Engineer: The target is large ribosomal subunit protein uL23 from Staphylococcus aureus: MEARDILKRPVITEKSSEAMAEDKYTFDVDTRVNKTQVKMAVEEIFNVKVASVNIMNYKPKKKRMGRYQGYTNKRRKAIVTLKEGSIDLFN

The starting nanobody is: QWQLVESGGGLVQAGGSLRLSCTASGFTVSSVLNGWYRQTAGNEREWVAFITSRGYTFYADSVKGRFTISRDNAKNTVYLQMNSLKPEDTAVYYCAASSHRTRPASWGQGTPVTVSS

Backbone model:
């Protein structure tokens, strides 16, 4: 699984922006990947050193879609803490 | 000293296209993280896209599929190709560059884009 397939996009919210002051960055990631795969993808993509990765899983939610009732897709996020460097453009 | 100069902004009708350019001096665009942000009056800057030193690209949901960030290393220039433009894309567009290591981000002066309906 390639790095671009592991790391889908950065998550930029008020909460994740506050975490950037502590060198913590939040990403949407593939639902099948583990911490080691996320670490390798971030280091490859951004050329940085990762100290740790926390994985968060989001359950599917019920959602009304017009006259149908369904579920949102399962989501996985990772909070990545850097050992060295920063990704300043997330500010 | 790092400098970034944006160009290519202007007035365009909805559904049209523009290509923004950001020419760098003092550093090599392929060695840094480059991005585009935009700002409307009275609002905070909104992230649009970035391209990493290794060529990986990321986009805000509002522009994904319509905008493409790229670079030309020979010209030391980063581009933002903006297609299927909408009035809500009207903003001043800024390019930025950051080394992931030691420097704060460097910003250009901005180039205005107006999309008329």
């Amino acid at each position: 699984m390639e790095a671009r397939d592991i790391l889908k996009r950065p998550v930029i919210t008020e909460k994740s922006s506050e975490a950037m002051a502590e060198d913590k960055y939040t990403f949407d990631v593939d639902t099948r990947v583990n911490k080691t795969q996320v670490k390798m993808a971030v280091e490859e993509i951004f050329n940085v050193k990762v100290a740790s990765v926390n994985i968060m899983n989001y359950k599917p939610k019920k959602k009304r879609m017009g006259r149908y009732q369904g579920y949102t897709n399962k989501r996985r996020k990772a909070i990545v803490t850097l050992k060295e460097g920063s990704i300043d453009l997330f500010n | 000293q790092w400098q970034l100069v944006e160009s290519g902004g202007g007035l365009v009708q909805a559904g049209g296209s523009l290509r923004l350019s950001c020419t760098a001096s003092g550093f090599t665009v392929s060695s840094v993280l480059n991005g585009w942000y935009r700002q409307t009056a009275g609002n905070e800057r909104e992230w649009v896209a970035f391209i990493t030193s290794r060529g990986y690209t990321f986009y805000a949901d509002s522009v994904k599929g319509r905008f493409t960030i790229s670079r030309d290393n020979a010209k030391n220039t980063v581009y933002l190709q903006m297609n299927s433009l909408k009035p809500e894309d009207t903003a001043v567009y800024y390019c930025a560059a950051s080394s992931h290591r030691t420097r704060p981000a460097s910003w250009g002066q901005g180039t205005p884009v107006t999309v008329s309906s």

How does it sit?

Analyst: All structures and binding effects here come from computation, not measurement. Numbering runs sequentially along each chain, not by an antibody scheme.

The binder's CDR2 loop lays Phe50 and Phe58 on a hydrophobic patch that includes target Pro10, Ile45, Phe46 and Leu89, while its Arg54 and Tyr56 hydrogen-bond to target Glu44. CDR3 reaches target Ser86 and Asp88. Framework Tyr37, Trp47 and Asp61 also make contact.

Engineer: What happens with tyrosine 56 to tryptophan and proline 104 to arginine in the binder?

Analyst: The design is a poorer predicted binder than the start. Tyr56 rests against target Arg4 and Ile45 while bonding to Glu44; Pro104 in CDR3 only grazes target Asp88. Losing the hydroxyl may matter, but no reliable pose emerges to show it.

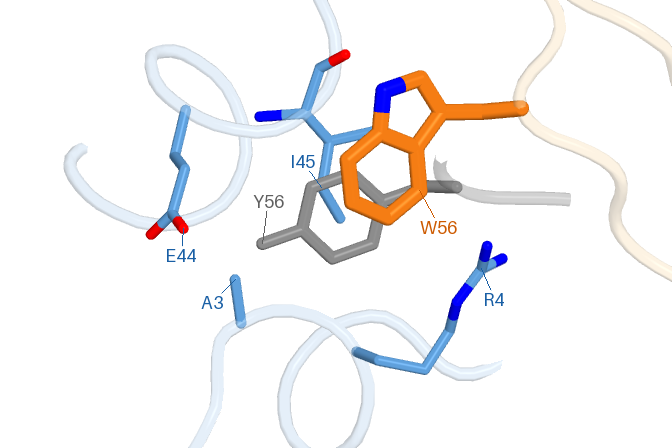
Tyrosine 56 to tryptophan, with the old side chain gray, the new one orange, and target Arg4, Glu44 and Ile45 blue. Each close-up shows one of several predicted models, with close polar atoms joined by dashes; only those that persist from model to model count as bonds in the text.

Engineer: And serine 53 to leucine with tyrosine 56 to aspartate?

Analyst: That is also a poorer predicted binder. Position 53 has no lasting contact either way. Asp56 only brushes target Arg4 and Ile45 and loses the bond to Glu44, which its negative charge may repel. Hydrogen bonds to target Asn47 and Asp88 disappear too.

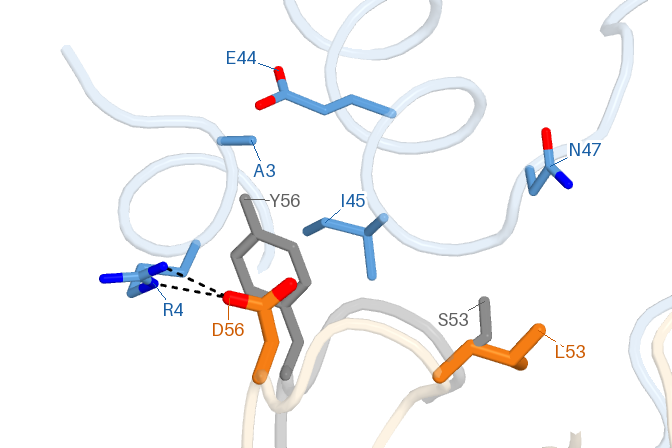
Tyrosine 56 to aspartate and serine 53 to leucine, with target Arg4, Glu44, Ile45 and Asn47.

Engineer: What about phenylalanine 50 to tyrosine and alanine 97 to methionine?

Analyst: They give a much poorer predicted binder, with no dependable pose. Phe50 sits among target Pro10, Phe46, Leu89 and Phe90, where burying a hydroxyl could be costly. Ala97 makes no steady contact, though enlarging it might disturb CDR3.

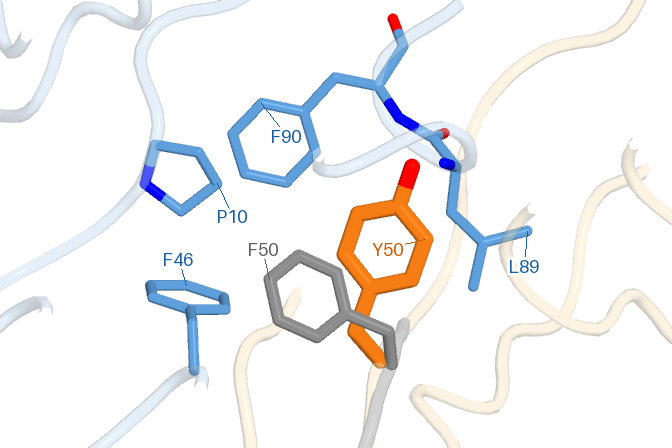
Phenylalanine 50 to tyrosine, overlaid on the earlier pose with target Pro10, Phe46, Leu89 and Phe90.

Engineer: Glycine 35 to arginine, with arginine 54 to tyrosine?

Analyst: This is a far poorer predicted binder, and its placement is uncertain. Tyrosine cannot keep Arg54's salt bridge to target Glu44. Gly35 in CDR1 has no regular target partner, but there may be no room there for arginine.

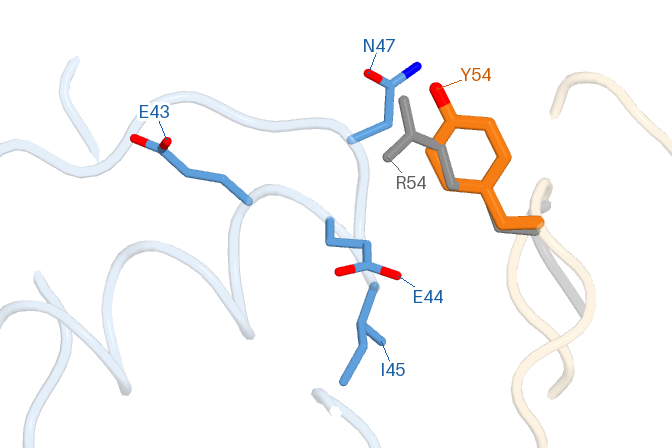
Arginine 54 to tyrosine, with target Glu44 and Asn47.

Engineer: How about threonine 52 to aspartate and histidine 100 to phenylalanine?

Analyst: Again the result is a much poorer predicted binder. Both original residues lean on target Phe46, and His100 bonds to its backbone. The new pose is unresolved, but charge beside that ring and a side chain unable to hydrogen-bond are plausible costs.

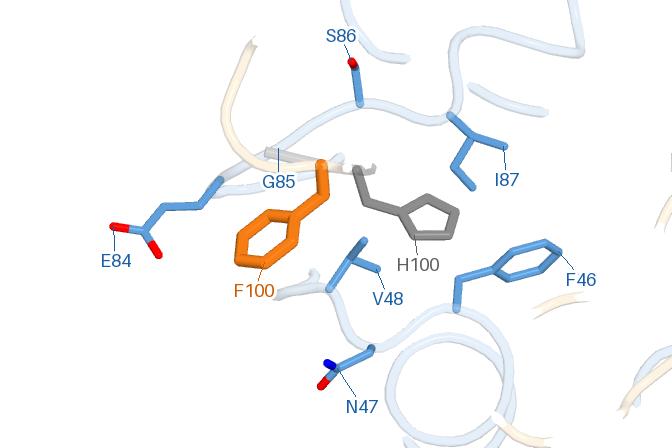
Histidine 100 to phenylalanine, overlaid on the earlier pose with target Phe46 and Ser86.

Engineer: Arginine 54 to asparagine, plus serine 99 to aspartate?

Analyst: That makes a better predicted binder and becomes the running best. Asn54 keeps the backbone bond to target Glu44 but loses the salt bridge and the Asn47 contacts. Position 99 now grazes target Ser86 instead of Asp88. Binder Leu33 gains target Phe46, Ser98 loses its bond to target Asp88, and the binder's own Glu44 nears the like-charged target Glu14. These mixed changes don't readily explain the gain.

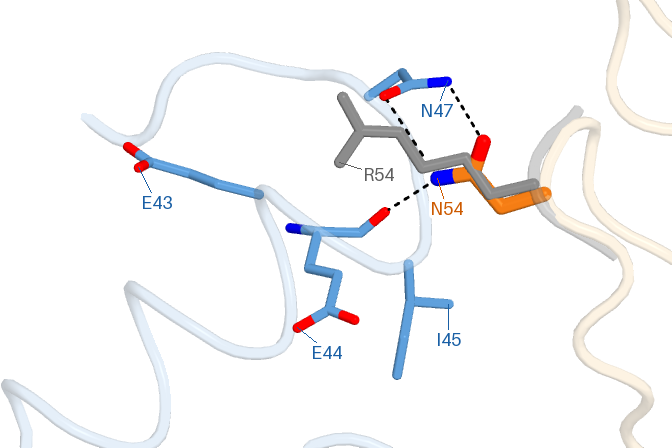
Arginine 54 to asparagine, with target Glu44 and Asn47.

Engineer: From there, phenylalanine 58 to isoleucine and alanine 96 to isoleucine?

Analyst: It is a far poorer predicted binder than the running best, without a trustworthy pose. Phe58 spans target Lys8, Arg9, Pro10 and Ile45, which a shorter, branched side chain may cover badly. Ala96 touches target Leu89, so extra bulk could crowd it.

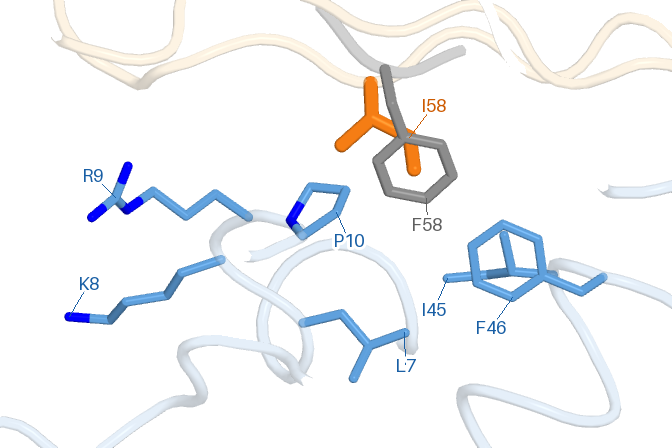
Phenylalanine 58 to isoleucine, with target Lys8, Arg9, Pro10 and Ile45.

Engineer: Suppose phenylalanine 58 to isoleucine comes with serine 53 to aspartate instead?

Analyst: That too is a much poorer predicted binder with no settled placement. Ser53 only skims target Asn47. Suspicion falls on the shared loss of the ring, although that replacement never appears alone.

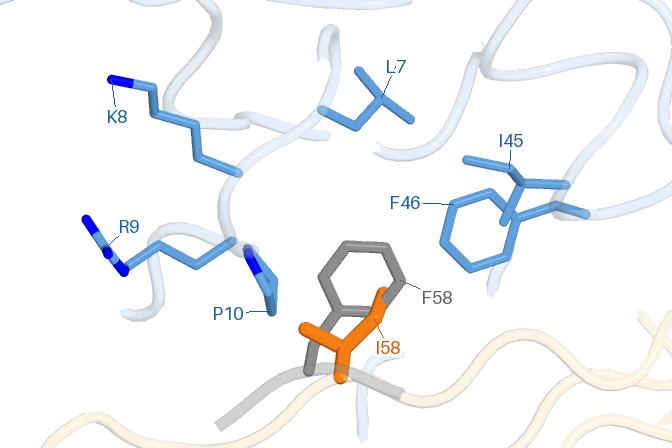
Phenylalanine 58 to isoleucine, with target Leu7 through Pro10, Ile45 and Phe46.

Engineer: Tyrosine 56 to methionine and alanine 105 to proline?

Analyst: A far poorer predicted binder results. Its pose is unclear, but methionine lacks the hydroxyl Tyr56 offers target Glu44. Ala105 touches target Leu89 and bonds through its backbone to target Asp88, and proline has no backbone hydrogen to donate.

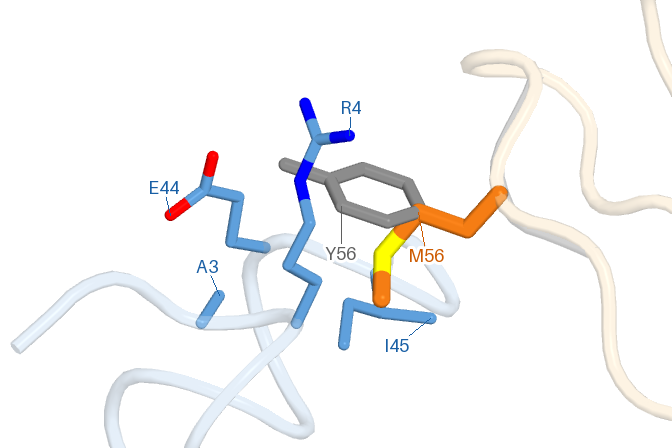
Tyrosine 56 to methionine, overlaid on the earlier pose with target Arg4, Glu44 and Ile45.

Engineer: What of serine 31 to arginine, leucine 33 to asparagine and threonine 52 to serine?

Analyst: Together they make a poorer predicted binder, in a shifted pose. Position 31 in CDR1 stays out of steady contact. Leu33 covers target Phe46 and Leu89, whereas polar Asn33 hardly reaches Phe46. Ser52 still touches target Ile45 but loses the bond to its backbone and the Phe46 contact. Thinner hydrophobic cover may be responsible.

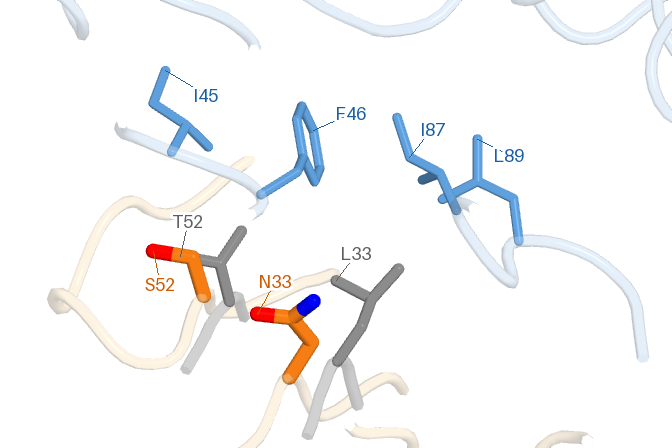
Threonine 52 to serine and leucine 33 to asparagine, with target Ile45, Phe46 and Leu89.

Engineer: Phenylalanine 58 to arginine, with arginine 103 to tyrosine?

Analyst: This design is a much poorer predicted binder and cannot be placed reliably. Arg103 only brushes target Asp88, so the likelier cost is trading Phe58's ring for a charge near target Lys8 and Arg9.

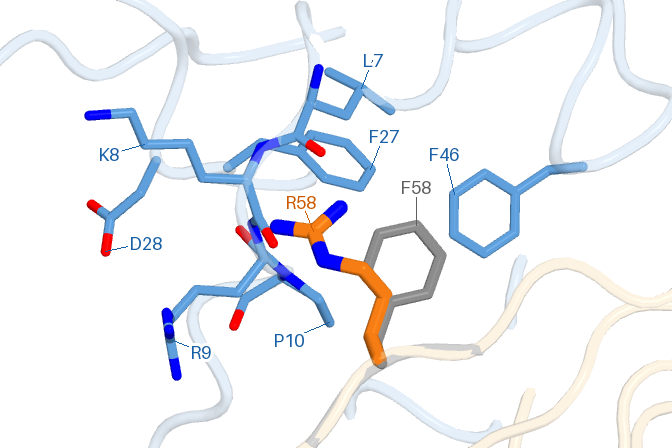
Phenylalanine 58 to arginine, overlaid on the earlier pose with target Lys8, Arg9 and Pro10.

Engineer: And serine 98 to histidine with alanine 105 to serine?

Analyst: The pair yields a far poorer predicted binder. His98 keeps serine's contact with target Leu89 and adds a bond to the Asp88 backbone. Ser105 bonds to target Asp88 but leaves Leu89, as does binder Leu33, and Phe50 loses target Phe90. The lost packing may outweigh the new bond.

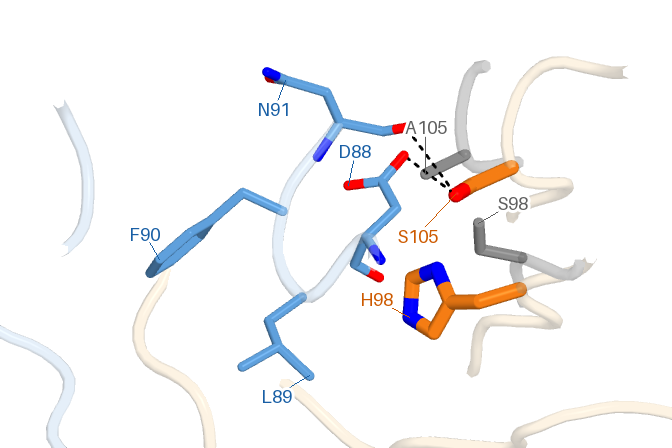
Serine 98 to histidine and alanine 105 to serine, with target Asp88, Leu89 and Phe90.

Engineer: Serine 98 to phenylalanine and aspartate 99 to glutamate?

Analyst: That is a poorer predicted binder. The pose moves, with position 98 meeting target Ile12 instead of Leu89. Glu99 loses the faint contact with target Ser86, and Leu33 comes off target Phe46. Perhaps the ring cannot fit the earlier arrangement.

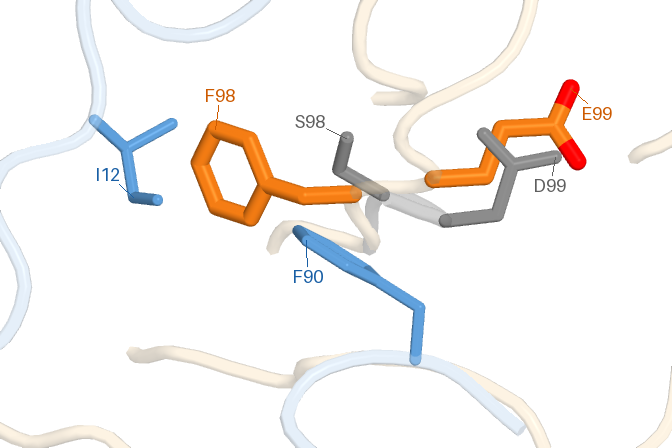
Serine 98 to phenylalanine and aspartate 99 to glutamate, with the old binder overlaid on the new pose beside target Ile12 and Phe90.

Engineer: What about phenylalanine 50 to methionine, asparagine 54 to arginine and histidine 100 to glutamine?

Analyst: This is a better predicted binder, and all three replacements enter the running best. Flexible Met50 contacts target Phe46 and Phe90, where the ring met Pro10, Ile12, Leu89 and Phe90. Arg54 recovers its salt bridge to target Glu44 and its bond to Asn47. Gln100 keeps histidine's backbone pairing with target Ser86 and adds side-chain bonds to the Phe46 and Ser86 backbones. The extra polar contacts may help, but no replacement can be singled out.

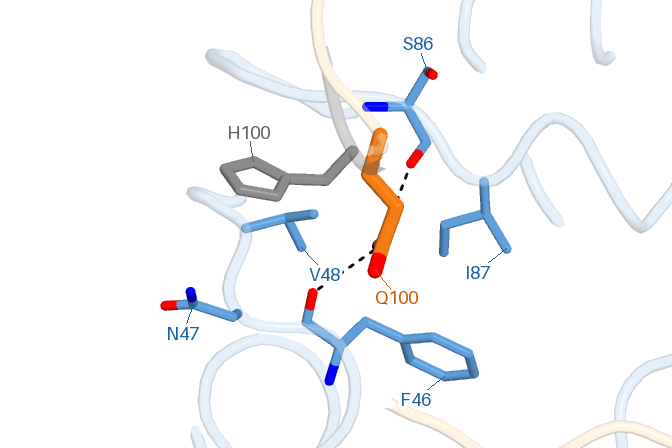
Histidine 100 to glutamine, with target Phe46, Val48 and Ser86.

Engineer: Then tyrosine 56 to asparagine and phenylalanine 58 to tryptophan?

Analyst: They produce a much poorer predicted binder than the running best, with no convincing pose. Asparagine may be too short to replace Tyr56 against target Arg4, Glu44 and Ile45. Tryptophan may be too large for Phe58's seat by target Pro10 and Phe46.

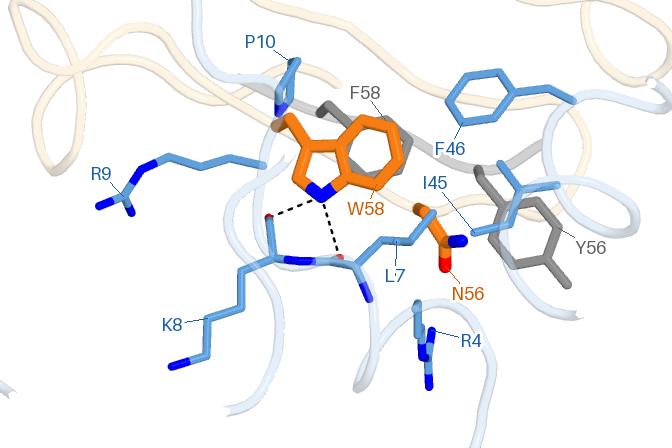
Phenylalanine 58 to tryptophan and tyrosine 56 to asparagine, with target Arg4, Pro10, Ile45 and Phe46.

Engineer: Threonine 52 to lysine, with glutamine 100 to tryptophan?

Analyst: It is a far poorer predicted binder. Thr52 bonds to the target backbone at Ile45, and Gln100 at Phe46 and Ser86. Larger side chains probably disrupt these close fits, though the new placement is uncertain.

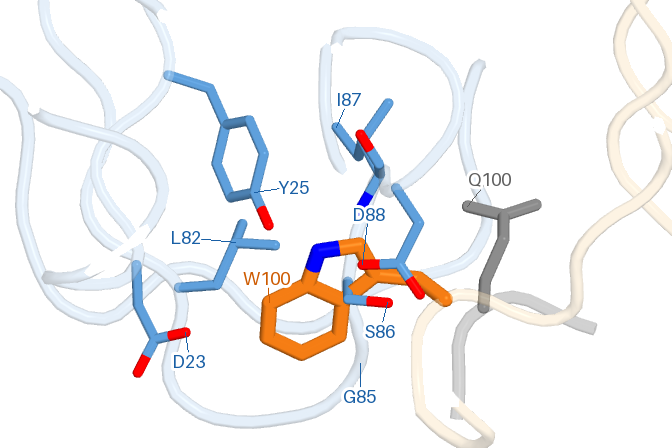
Glutamine 100 to tryptophan, overlaid on the earlier pose with target Tyr25, Ser86 and Asp88.

Engineer: Asparagine 34 to methionine and phenylalanine 58 to glutamine?

Analyst: Here too the design is a much poorer predicted binder, lacking a reliable pose. Asn34 in CDR1 scarcely reaches target Leu89. Phe58 covers target Leu7 through Pro10, Ile45 and Phe46, a surface that polar glutamine probably suits less well.

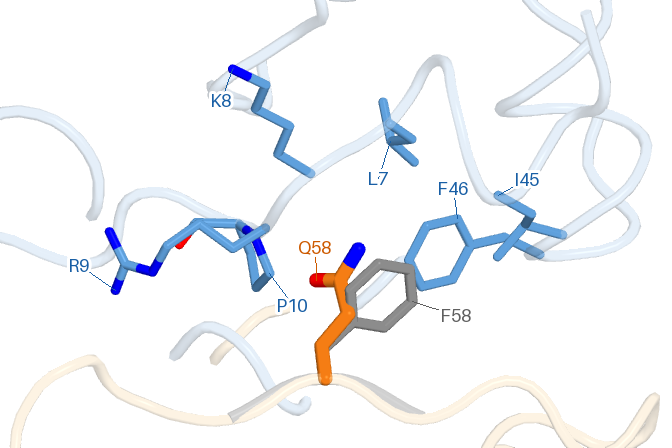
Phenylalanine 58 to glutamine, overlaid on the earlier pose with target Leu7 through Pro10, Ile45 and Phe46.

Engineer: And serine 98 to histidine with proline 104 to asparagine?

Analyst: That gives a better predicted binder, and both replacements are kept. Where serine only grazes the target, His98 bonds to the backbone of target Asp88 and lies against Asp88, Leu89 and Phe90. Asn104 loses proline's faint touch on target Asp88. Binder Tyr37 gains target Phe90, while Met50 trades it for target Pro10 and Leu89. Fuller packing may explain the gain, but the earlier His98 design suggests that histidine's value depends on the residues around it.

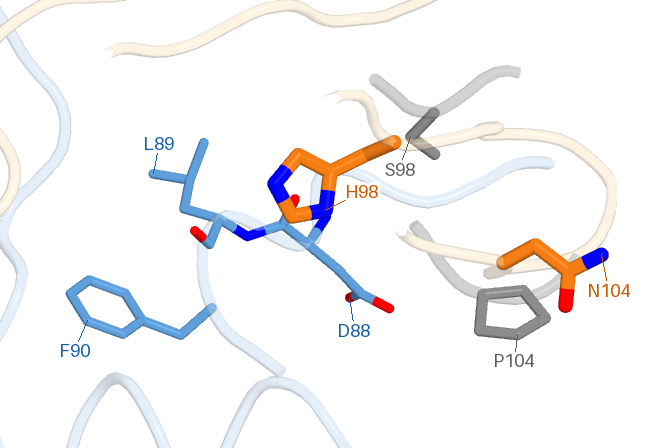
Serine 98 to histidine and proline 104 to asparagine, with target Asp88, Leu89 and Phe90.

Engineer: Which design is best overall?

Analyst: That last one: QWQLVESGGGLVQAGGSLRLSCTASGFTVSSVLNGWYRQTAGNEREWVAMITSRGYTFYADSVKGRFTISRDNAKNTVYLQMNSLKPEDTAVYYCAAHDQRTRNASWGQGTPVTVSS

It differs from the start by Met50, His98, Asp99, Gln100 and Asn104, and is a far better predicted binder, with moderate confidence in the modelled interface. Its Arg103 also forms salt bridges with target Asp23 and Asp88.

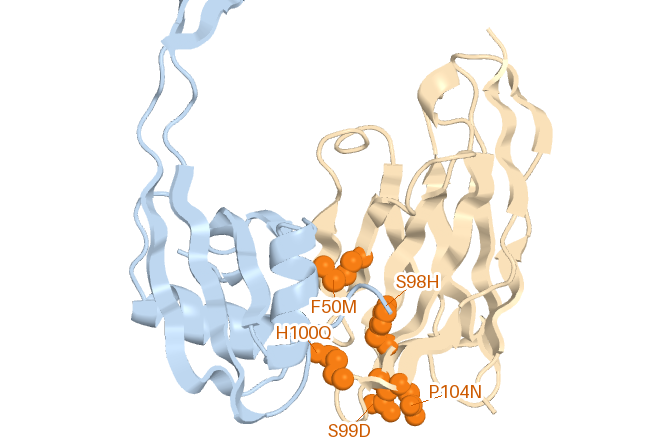
The final complex, with the target pale blue, the binder pale orange and side chains that differ from the start as orange spheres.

Engineer: So what does this target want from a binder?

Analyst: The predictions favor hydrophobic cover over target Pro10, Ile45, Phe46, Leu89 and Phe90, supplied by binder Leu33, Tyr37, Trp47, Met50 and Phe58. Around that patch, they favor Tyr56 and Arg54 bonding to target Glu44, though asparagine also serves at 54. Compact Thr52, Gln100 and, in the right setting, His98 bond to the target's backbone, while Asp61 and Arg103 supply salt bridges.

They disfavor designs that replace Phe58 or Tyr56, put charge at 52, put phenylalanine or tryptophan at 100, make 33 or 50 more polar, or alter Ala105. Because the replacements come in groups, each of these preferences remains an inference.